# Shaping a minibinder against an Lcl C-terminal domain protein

The starting design was a 66-residue minibinder that rested mainly its first and fourth helices against the target, an Lcl C-terminal domain-containing protein from Gammaproteobacteria. All structures and outcomes here are model predictions, with no experimental check.

Target sequence: MKHLRKTVAALFCLGVMAGANGQQNCNANLVATAPDSNFEMQDDGTVIHTASGLMWTVCLAGQNYNVAGGTCDGAPLEQSWEQAHLLASTESVGGHTDWRLPNVNELVSILELKCDSPAMNTSIFKGLADVNTLWTSTPTTTDGQGNVVMISSGLPGPNPMTATYPFLLVRKN

Starting binder: MIDLTELPLELGKKVKNKDDIEKVKEVLEKYKDDFDIDFDEEFKGLGAIDAAKLLIVKAMEQAKNQ

The predicted pose of the binder on its target:
């Protein structure tokens, strides 16, 4: 009978999954665009980006910041563009309720562009394992399309507003 | 004055892979009056995604100095 046991596949999956998930690539010859010193962690699930004065959630919407571990627990929510806006308006993080979806320029401003996979400072934004794309609030000139940032590369791009993606939240501090 | 709001969007729209280097050059040409960049010197040996990211970095640096 041709039924192979799935145990061999599980061993290969462990090796592949660990390598794929843990492999941020950073160019040591480039200057960091989002070093730790650009951020002031508040230890309540929020972080201040000092250059802009904006406050960000550390975790993706739908995750919970674990203060004791400094981790983002749980699966992120993946929502349509419209639903991400609605969810942002109802979120409460760090005792704040005036959260919104970042626009594309705000999100680009916190990318770590010396790196890819992700192009983010993962010492600050901790919930990004297996996440390749984040919503922004910036529409395109094409009806029914909004802009995402592909954090795998660090480049923005258009997407149908009906597509579902995770998102970070931002507010004026 | 440079309006750099559109630069990352235009790069992301046009640059799909490392072979799109001419697309980066097209975008840089549109902004040539805003940047003092020798493309052949500063972007030598880069794939298009890395070149696009470097251009975004230079735009961010220029915005800080204004």
């Amino acid at each position: 009978m041709k039924h192979l046991r799935k145990t061999v596949a599980a061993l290969f999956c462990l090796g592949v999954m660990a390598g794929a998930n843990g492999q941020q690539n950073c160019n040591a010859n480039l200057v960091a665009t989002a070093p730790d010193s650009n951020f002031e962690m508040q230890d309540d699930g929020t972080v201040i980006h000092t250059a802009s004065g904006l406050m960000w959630t550390v975790c993706l919407a739908g995750q919970n910041y674990n203060v004791a571990g400094g981790t983002c627990d749980g699966a992120p929510l993946e929502q349509s563009w419209e639903q991400a806006h609605l969810l942002a308006s109802t979120e409460s993080v760090g005792g704040h309720t005036d959260w919104r979806l970042p626009n594309v320029n705000e999100l680009v401003s916190i990318l770590e562009l010396k790196c890819d996979s992700p192009a983010m400072n993962t010492s600050i934004f901790k919930g990004l394992a297996d996440v390749n794309t984040l919503w922004t609030s910036t529409p395109t000139t094409t009806d029914g399309q909004g802009n995402v940032v592909m954090i795998s590369s660090g480049l923005p791009g258009p997407n149908p507003m009906t597509a579902t993606y995770p998102f970070l939240l931002v507010r004026k501090n | 004055m440079i309006d750099l709001t559109e630069l990352p969007l235009e790069l992301g729209k046009k640059v799909k892979n490392k072979d799109d280097i001419e697309k980066v050059k097209e975008v840089l040409e549109k902004y040539k009056d805003d940047f003092d960049i020798d493309f052949d010197e500063e972007f030598k040996g880069l794939g298009a995604i890395d070149a696009a990211k470097l251009l975004i970095v230079k735009a961010m640096e220029q915005a800080k100095n204004q």

On the binder's helix 1, T5 hydrogen-bonded to the target's N105, while P8 and L9 covered a largely nonpolar patch formed by V104, V108, N147 and P156. The binder's V15, I49 and A52 gathered around target L155. Along helix 4, K53 hydrogen-bonded to the target backbone at L113, C115 and S153, and I56 and V57 leaned on target L113.

Each candidate carried one or two binder substitutions and was compared with the baseline, the best design up to that point.

## A52->E

The first candidate applied A52->E to a helix 4 alanine that sat against target L155. The predicted effect was strongly negative, and the model could not place the binder with confidence. A long, charged side chain probably cannot fit where a methyl group met a leucine.

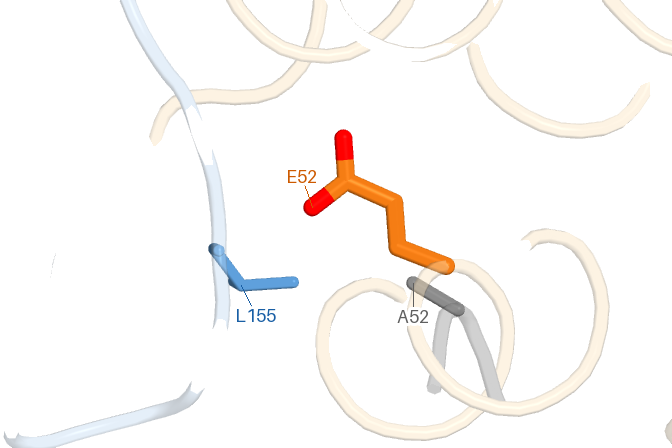
A52->E beside target L155, with the old side chain in gray, the new one in orange and the target in blue. Here and below, any dashes link polar atoms that lie close in one sampled model; the text goes by what most predictions agree on, which may be fewer bonds.

## K53->Q

K53->Q replaced the lysine that bonded to the target backbone and lay against target L113 and S153. This was predicted to impair binding. Glutamine kept the hydrogen bonds to C115 and S153 but lost the one to L113, along with the packing. Lysine likely suits this pocket because its charged tip complements backbone carbonyls while its carbon chain covers the leucine.

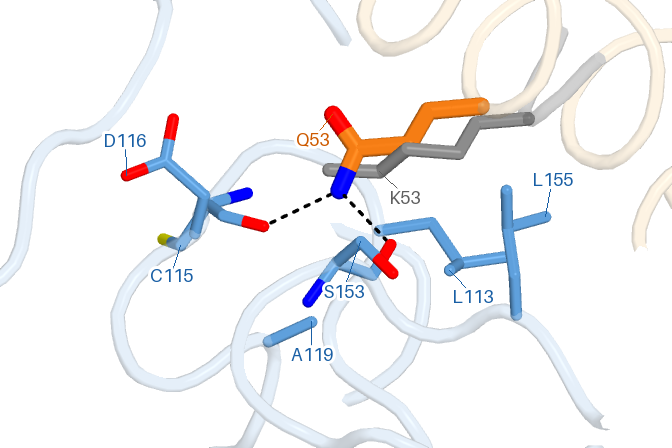
K53->Q with target L113, C115, D116, A119, S153 and L155.

## A48->G

A48->G removed the methyl group from a helix 4 residue with no lasting target contact. The candidate was more likely to bind, by the model, and became the baseline. Glycine made no steady contact either, so the contacts leave the gain unexplained.

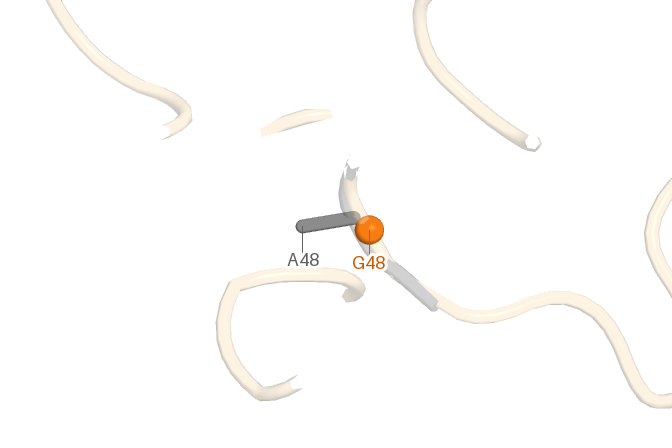
A48->G, with no target residue near enough to show.

## V57->F

On helix 4, V57->F put an aromatic ring in place of a valine touching target T33 and L113. Predicted binding suffered badly. F57 met the target's V31 and T33, and the binder's M60 reached L113, but K53 lost both its hydrogen bond to L113 and its packing there. The ring may have been bulky enough to shift the helix.

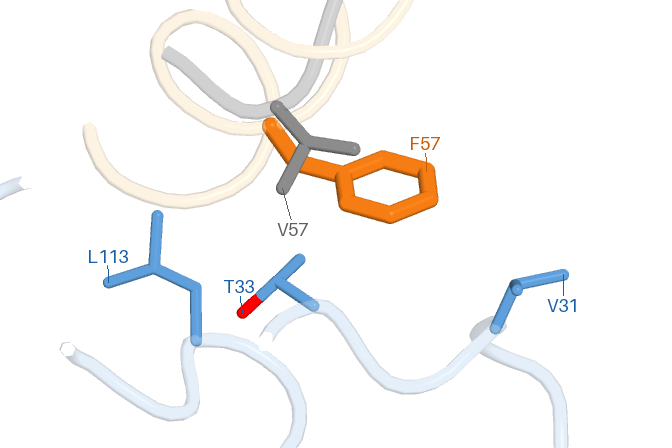
V57->F with target V31, T33 and L113.

## L4->N and K53->R

This candidate paired L4->N, at a leucine that grazed target N105, with K53->R, at the backbone-binding lysine. Together they had a negative predicted effect. N4 had no steady contact. R53 preserved the backbone hydrogen bonds and added a salt bridge to target D116, yet no longer packed against L113. Glutamine had also lost that packing, which suggests it matters, although the substitution at position 4 could share the blame.

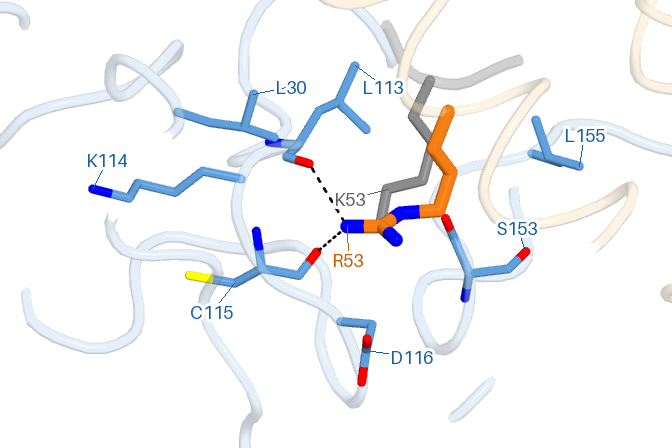
K53->R with target L30, L113, K114, C115, D116, S153 and L155.

## V15->M

V15->M lengthened a loop residue that only brushed target L155 in the baseline. By the model, the candidate was much less likely to bind. Methionine actually made fuller contact with L155, so the contacts do not account for the drop. Perhaps the longer chain crowded the other binder residues around that leucine.

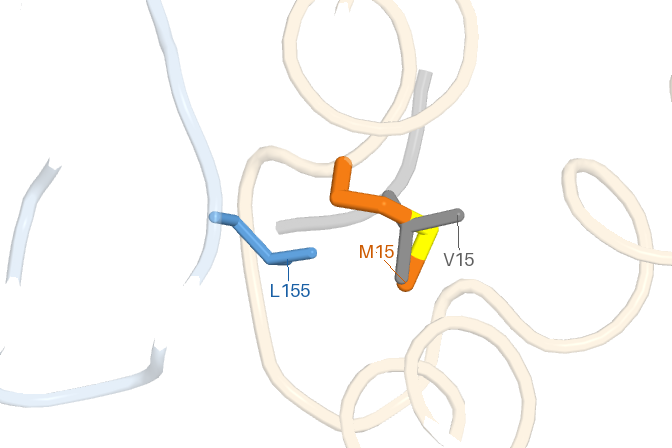
V15->M beside target L155.

## D3->E and I49->Y

D3->E altered a loop residue in light contact with target N105, and I49->Y a helix 4 residue in light contact with target S153 and L155. The pair was predicted to impair binding severely. E3 had no steady partner, Y49 lay against L155, and the binder's K53 lost its hydrogen bond to S153. The tyrosine could have displaced the nearby lysine, but neither substitution was tried alone.

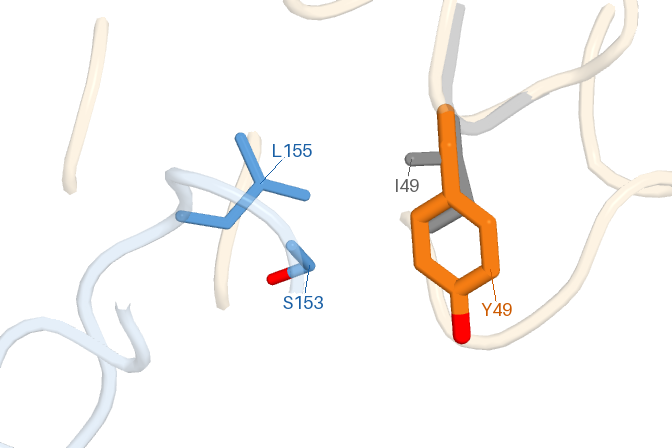
I49->Y with target S153 and L155.

## L9->E

L9->E introduced a charge on helix 1, where leucine had nestled against target V104, N147 and P156. The model predicted a large loss in binding. Glutamate touched T140 and N147 but left V104 and P156, while the binder's D50 picked up target L30. Those abandoned nonpolar residues probably need a hydrocarbon partner, and a carboxylate is costly to bury.

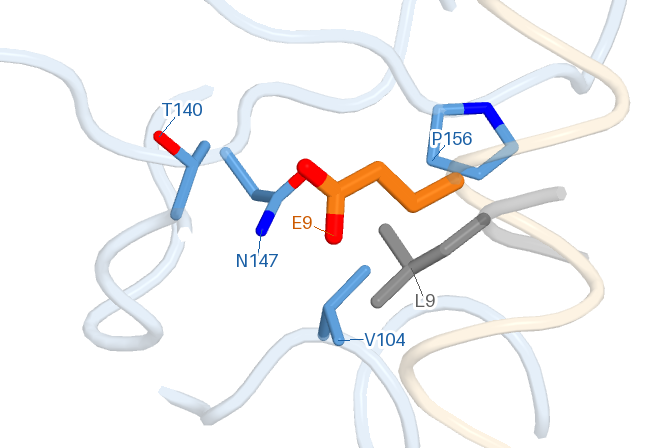
L9->E with target V104, T140, N147 and P156.

## P8->I

P8->I exchanged the helix 1 proline that rested on target V108 and P156. It was predicted to improve binding and joined A48->G in the baseline. Isoleucine touched the same residues. It may cover them more snugly, and it also restores the backbone NH that proline lacks, which could steady the helix.

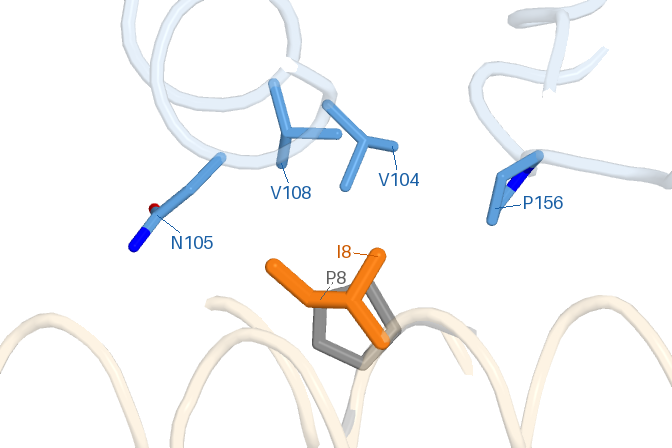
P8->I with target V104, N105, V108 and P156.

## L4->T

With L4->T, the leucine skimming target N105 became a smaller, polar residue. Predicted binding was essentially unchanged, so the baseline kept leucine. Threonine skimmed N105 too, as might be expected at the rim of an interface.

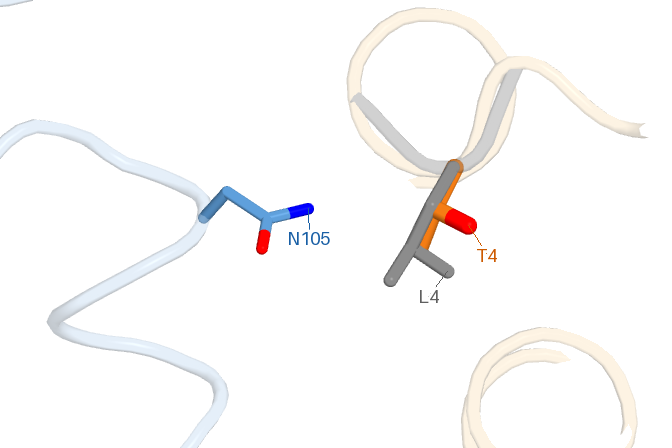
L4->T beside target N105.

## G12->V

G12->V added a branched side chain to helix 1, where glycine just reached target L155 and P156. The predicted effect was sharply negative, and no reliable binding arrangement emerged. Glycine's slight contact probably concealed a tight fit, in which having no side chain lets the helix approach the target.

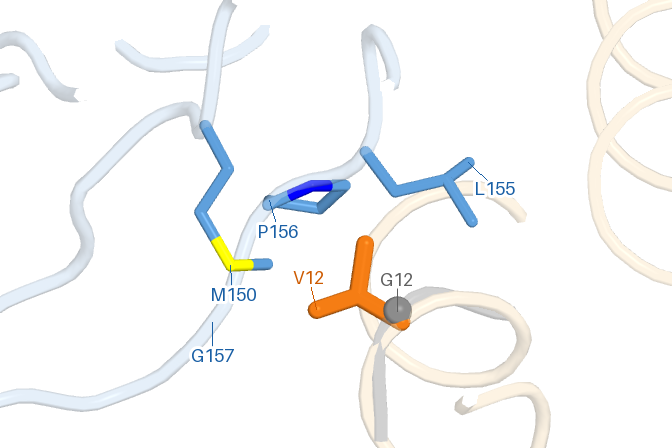
G12->V laid onto the earlier design's pose, with target M150, L155, P156 and G157.

## I8->R

I8->R swapped the isoleucine on target V108 and P156 for a long, charged residue. This candidate was far less likely to bind, by the model. Arginine kept both partners, and the binder's T5 and M60 gained packing on target N105 and T33. However, L9 lost target N147, and V15 and I49 came away from target L155. Accommodating the charge on a nonpolar patch may have tilted the binder.

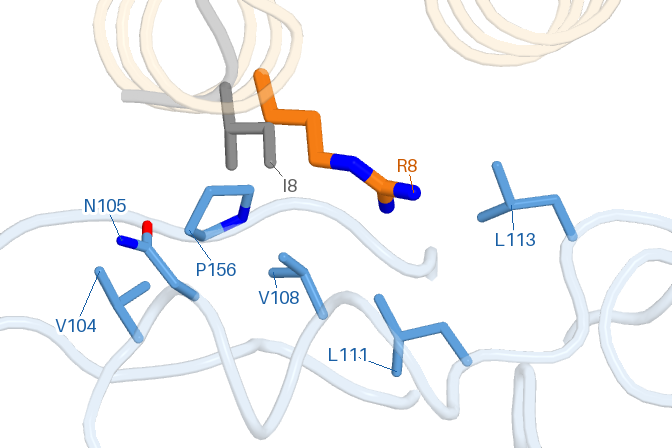
I8->R with target V104, N105, V108, L111, L113 and P156.

## L54->H

L54->H changed a helix 4 leucine in marginal contact with target L30. The predicted effect was neutral, and the substitution was not kept. Histidine made a similarly faint contact, suggesting that little depends on this side chain.

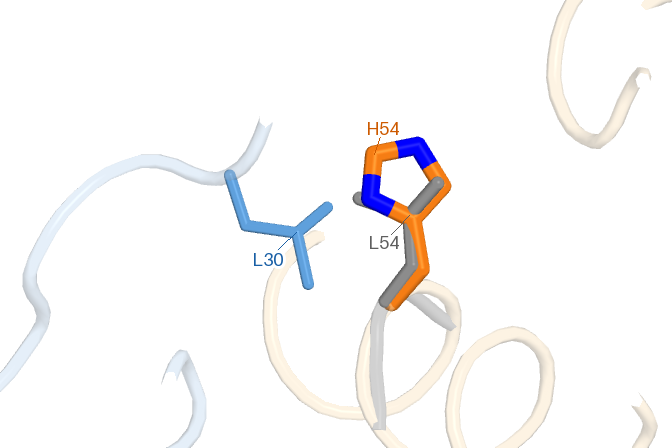
L54->H beside target L30.

## V57->T and A59->G

Two helix 4 substitutions came together: V57->T, at the valine on target T33 and L113, and A59->G, at an alanine without a steady target contact. Their predicted effect was positive, and both entered the baseline. T57 held on to T33 but let go of L113, G59 stayed out of contact, and the binder's M60 settled against T33. Threonine keeps valine's compact shape, unlike phenylalanine, and may suit a polar neighbor. Still, the gain cannot be assigned to either substitution alone.

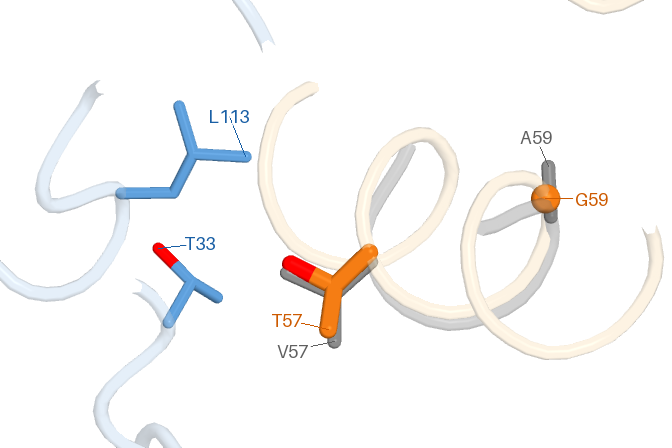
V57->T and A59->G with target T33 and L113.

## L54->A

L54->A trimmed a leucine that, in the new baseline, packed against target L30. The model saw no real change in binding, and leucine stayed. Alanine only grazed L30, and the binder's L9 lost its contact with target N147. As with histidine, the result suggests that firm packing on L30 is optional.

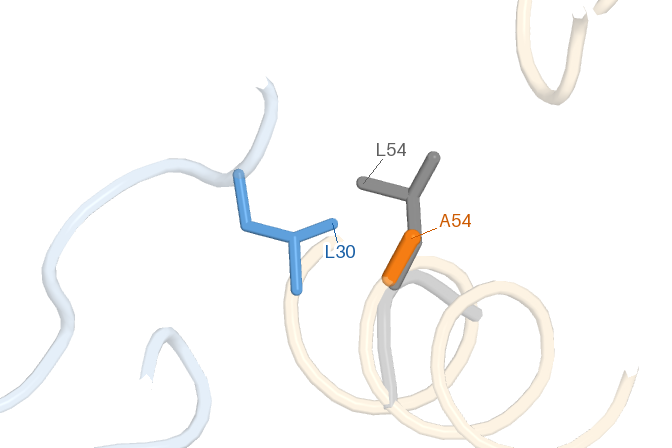
L54->A beside target L30.

## D19->N

D19->N neutralized a loop aspartate that had no regular partner on the target. The candidate was about as likely to bind as the baseline, by the model, and was set aside. Asparagine found no partner either, so this charge seems unimportant.

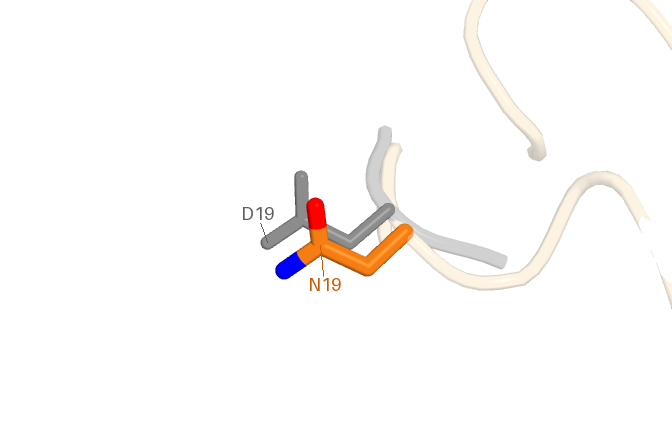
D19->N, with no target residue close enough to draw.

## L4->F and I8->F

L4->F and I8->F placed rings on helix 1, replacing the leucine near target N105 and the isoleucine on target V108 and P156. The combination was predicted to impair binding. F4 made no steady contact, F8 kept V108 but lost P156, and the binder's T5 lost its hydrogen bond to N105. New packing of binder K53 on target S153 and binder M60 on target V108 did not compensate. The added bulk may have unseated helix 1, though either ring could be responsible.

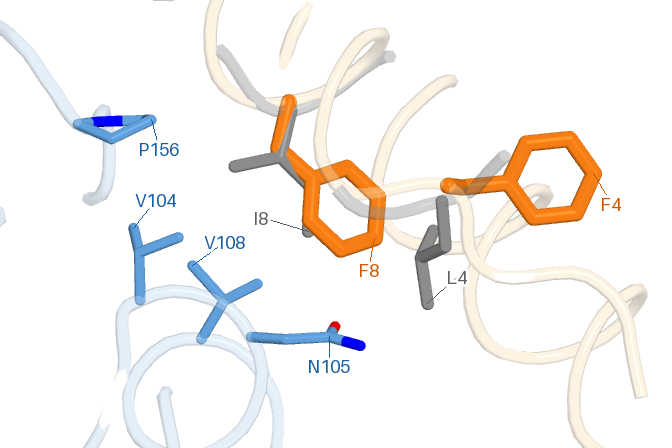
I8->F and L4->F with target V104, N105, V108 and P156.

## K16->H

K16->H replaced a loop lysine that made no sustained contact with the target. Predicted binding held level, and the baseline stood. Histidine also remained clear of the target, which probably explains the indifference.

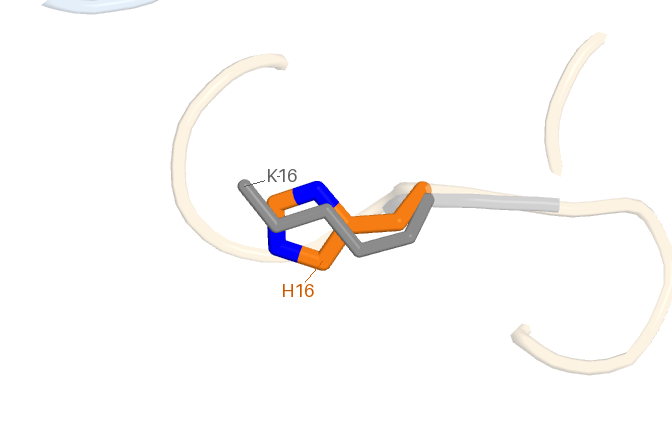
K16->H, with no target residue within drawing range.

## L28->F

L28->F enlarged a helix 2 residue outside the interface. Its predicted effect was negligible, and it was not adopted. Phenylalanine gained no target contact, and the binder apparently tolerated the extra bulk.

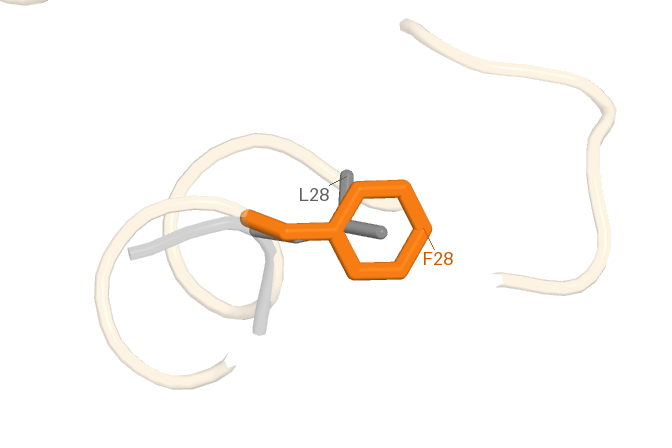
L28->F, with no target residue nearby to show.

## The best design

The best design carried P8->I, A48->G, V57->T and A59->G. It was far more likely to bind than the starting design, by the model, and its interface was predicted with confidence. In contacts gained since the start, its D50 hydrogen-bonded to target N27, its D50 and L54 met target L30, and its M60 rested on target T33.

Final binder: MIDLTELILELGKKVKNKDDIEKVKEVLEKYKDDFDIDFDEEFKGLGGIDAAKLLITKGMEQAKNQ

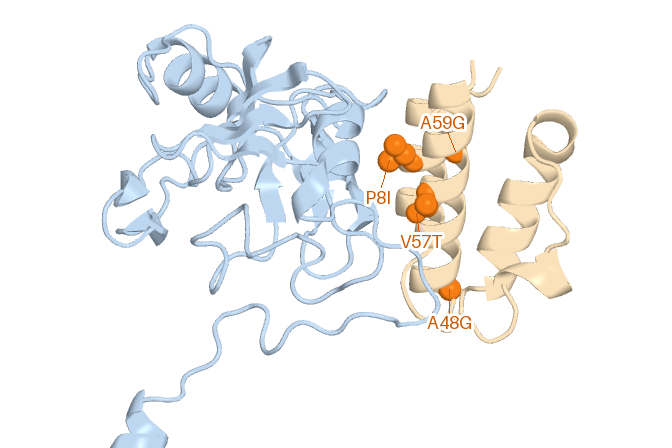
The final complex, with the target in pale blue, the binder in pale orange and the side chains that differ from the start as orange spheres.

## What this target wants from a binder

The predictions favored medium-sized aliphatic side chains on helix 1: isoleucine at binder position 8 against target V108 and P156, and leucine at 9 against target V104, N147 and P156. The binder's T5 supplied a hydrogen bond to target N105 beside them. Around target L155, the model preferred a close, nonpolar fit from the binder's G12, V15, I49 and A52.

On helix 4, it favored lysine at 53, bonding to the target backbone at L113, C115 and S153 and packing on L113 alongside the binder's I56. Position 57 did best with a compact residue facing target T33, with threonine favored in combination with G59. Glycine at 48 was predicted to help for reasons that remained unclear, while binder positions 16, 19, 28 and 54 tolerated the substitutions tried, as did position 4 with threonine.

The predictions argued against charges at binder positions 8, 9 and 52, and against extra bulk at 12, 15 and 57. Rings at 8 and 49 and arginine at 53 also looked unfavorable, though they were tried only alongside other substitutions. Across these candidates, a new contact was often no help when it came at the expense of the existing fit.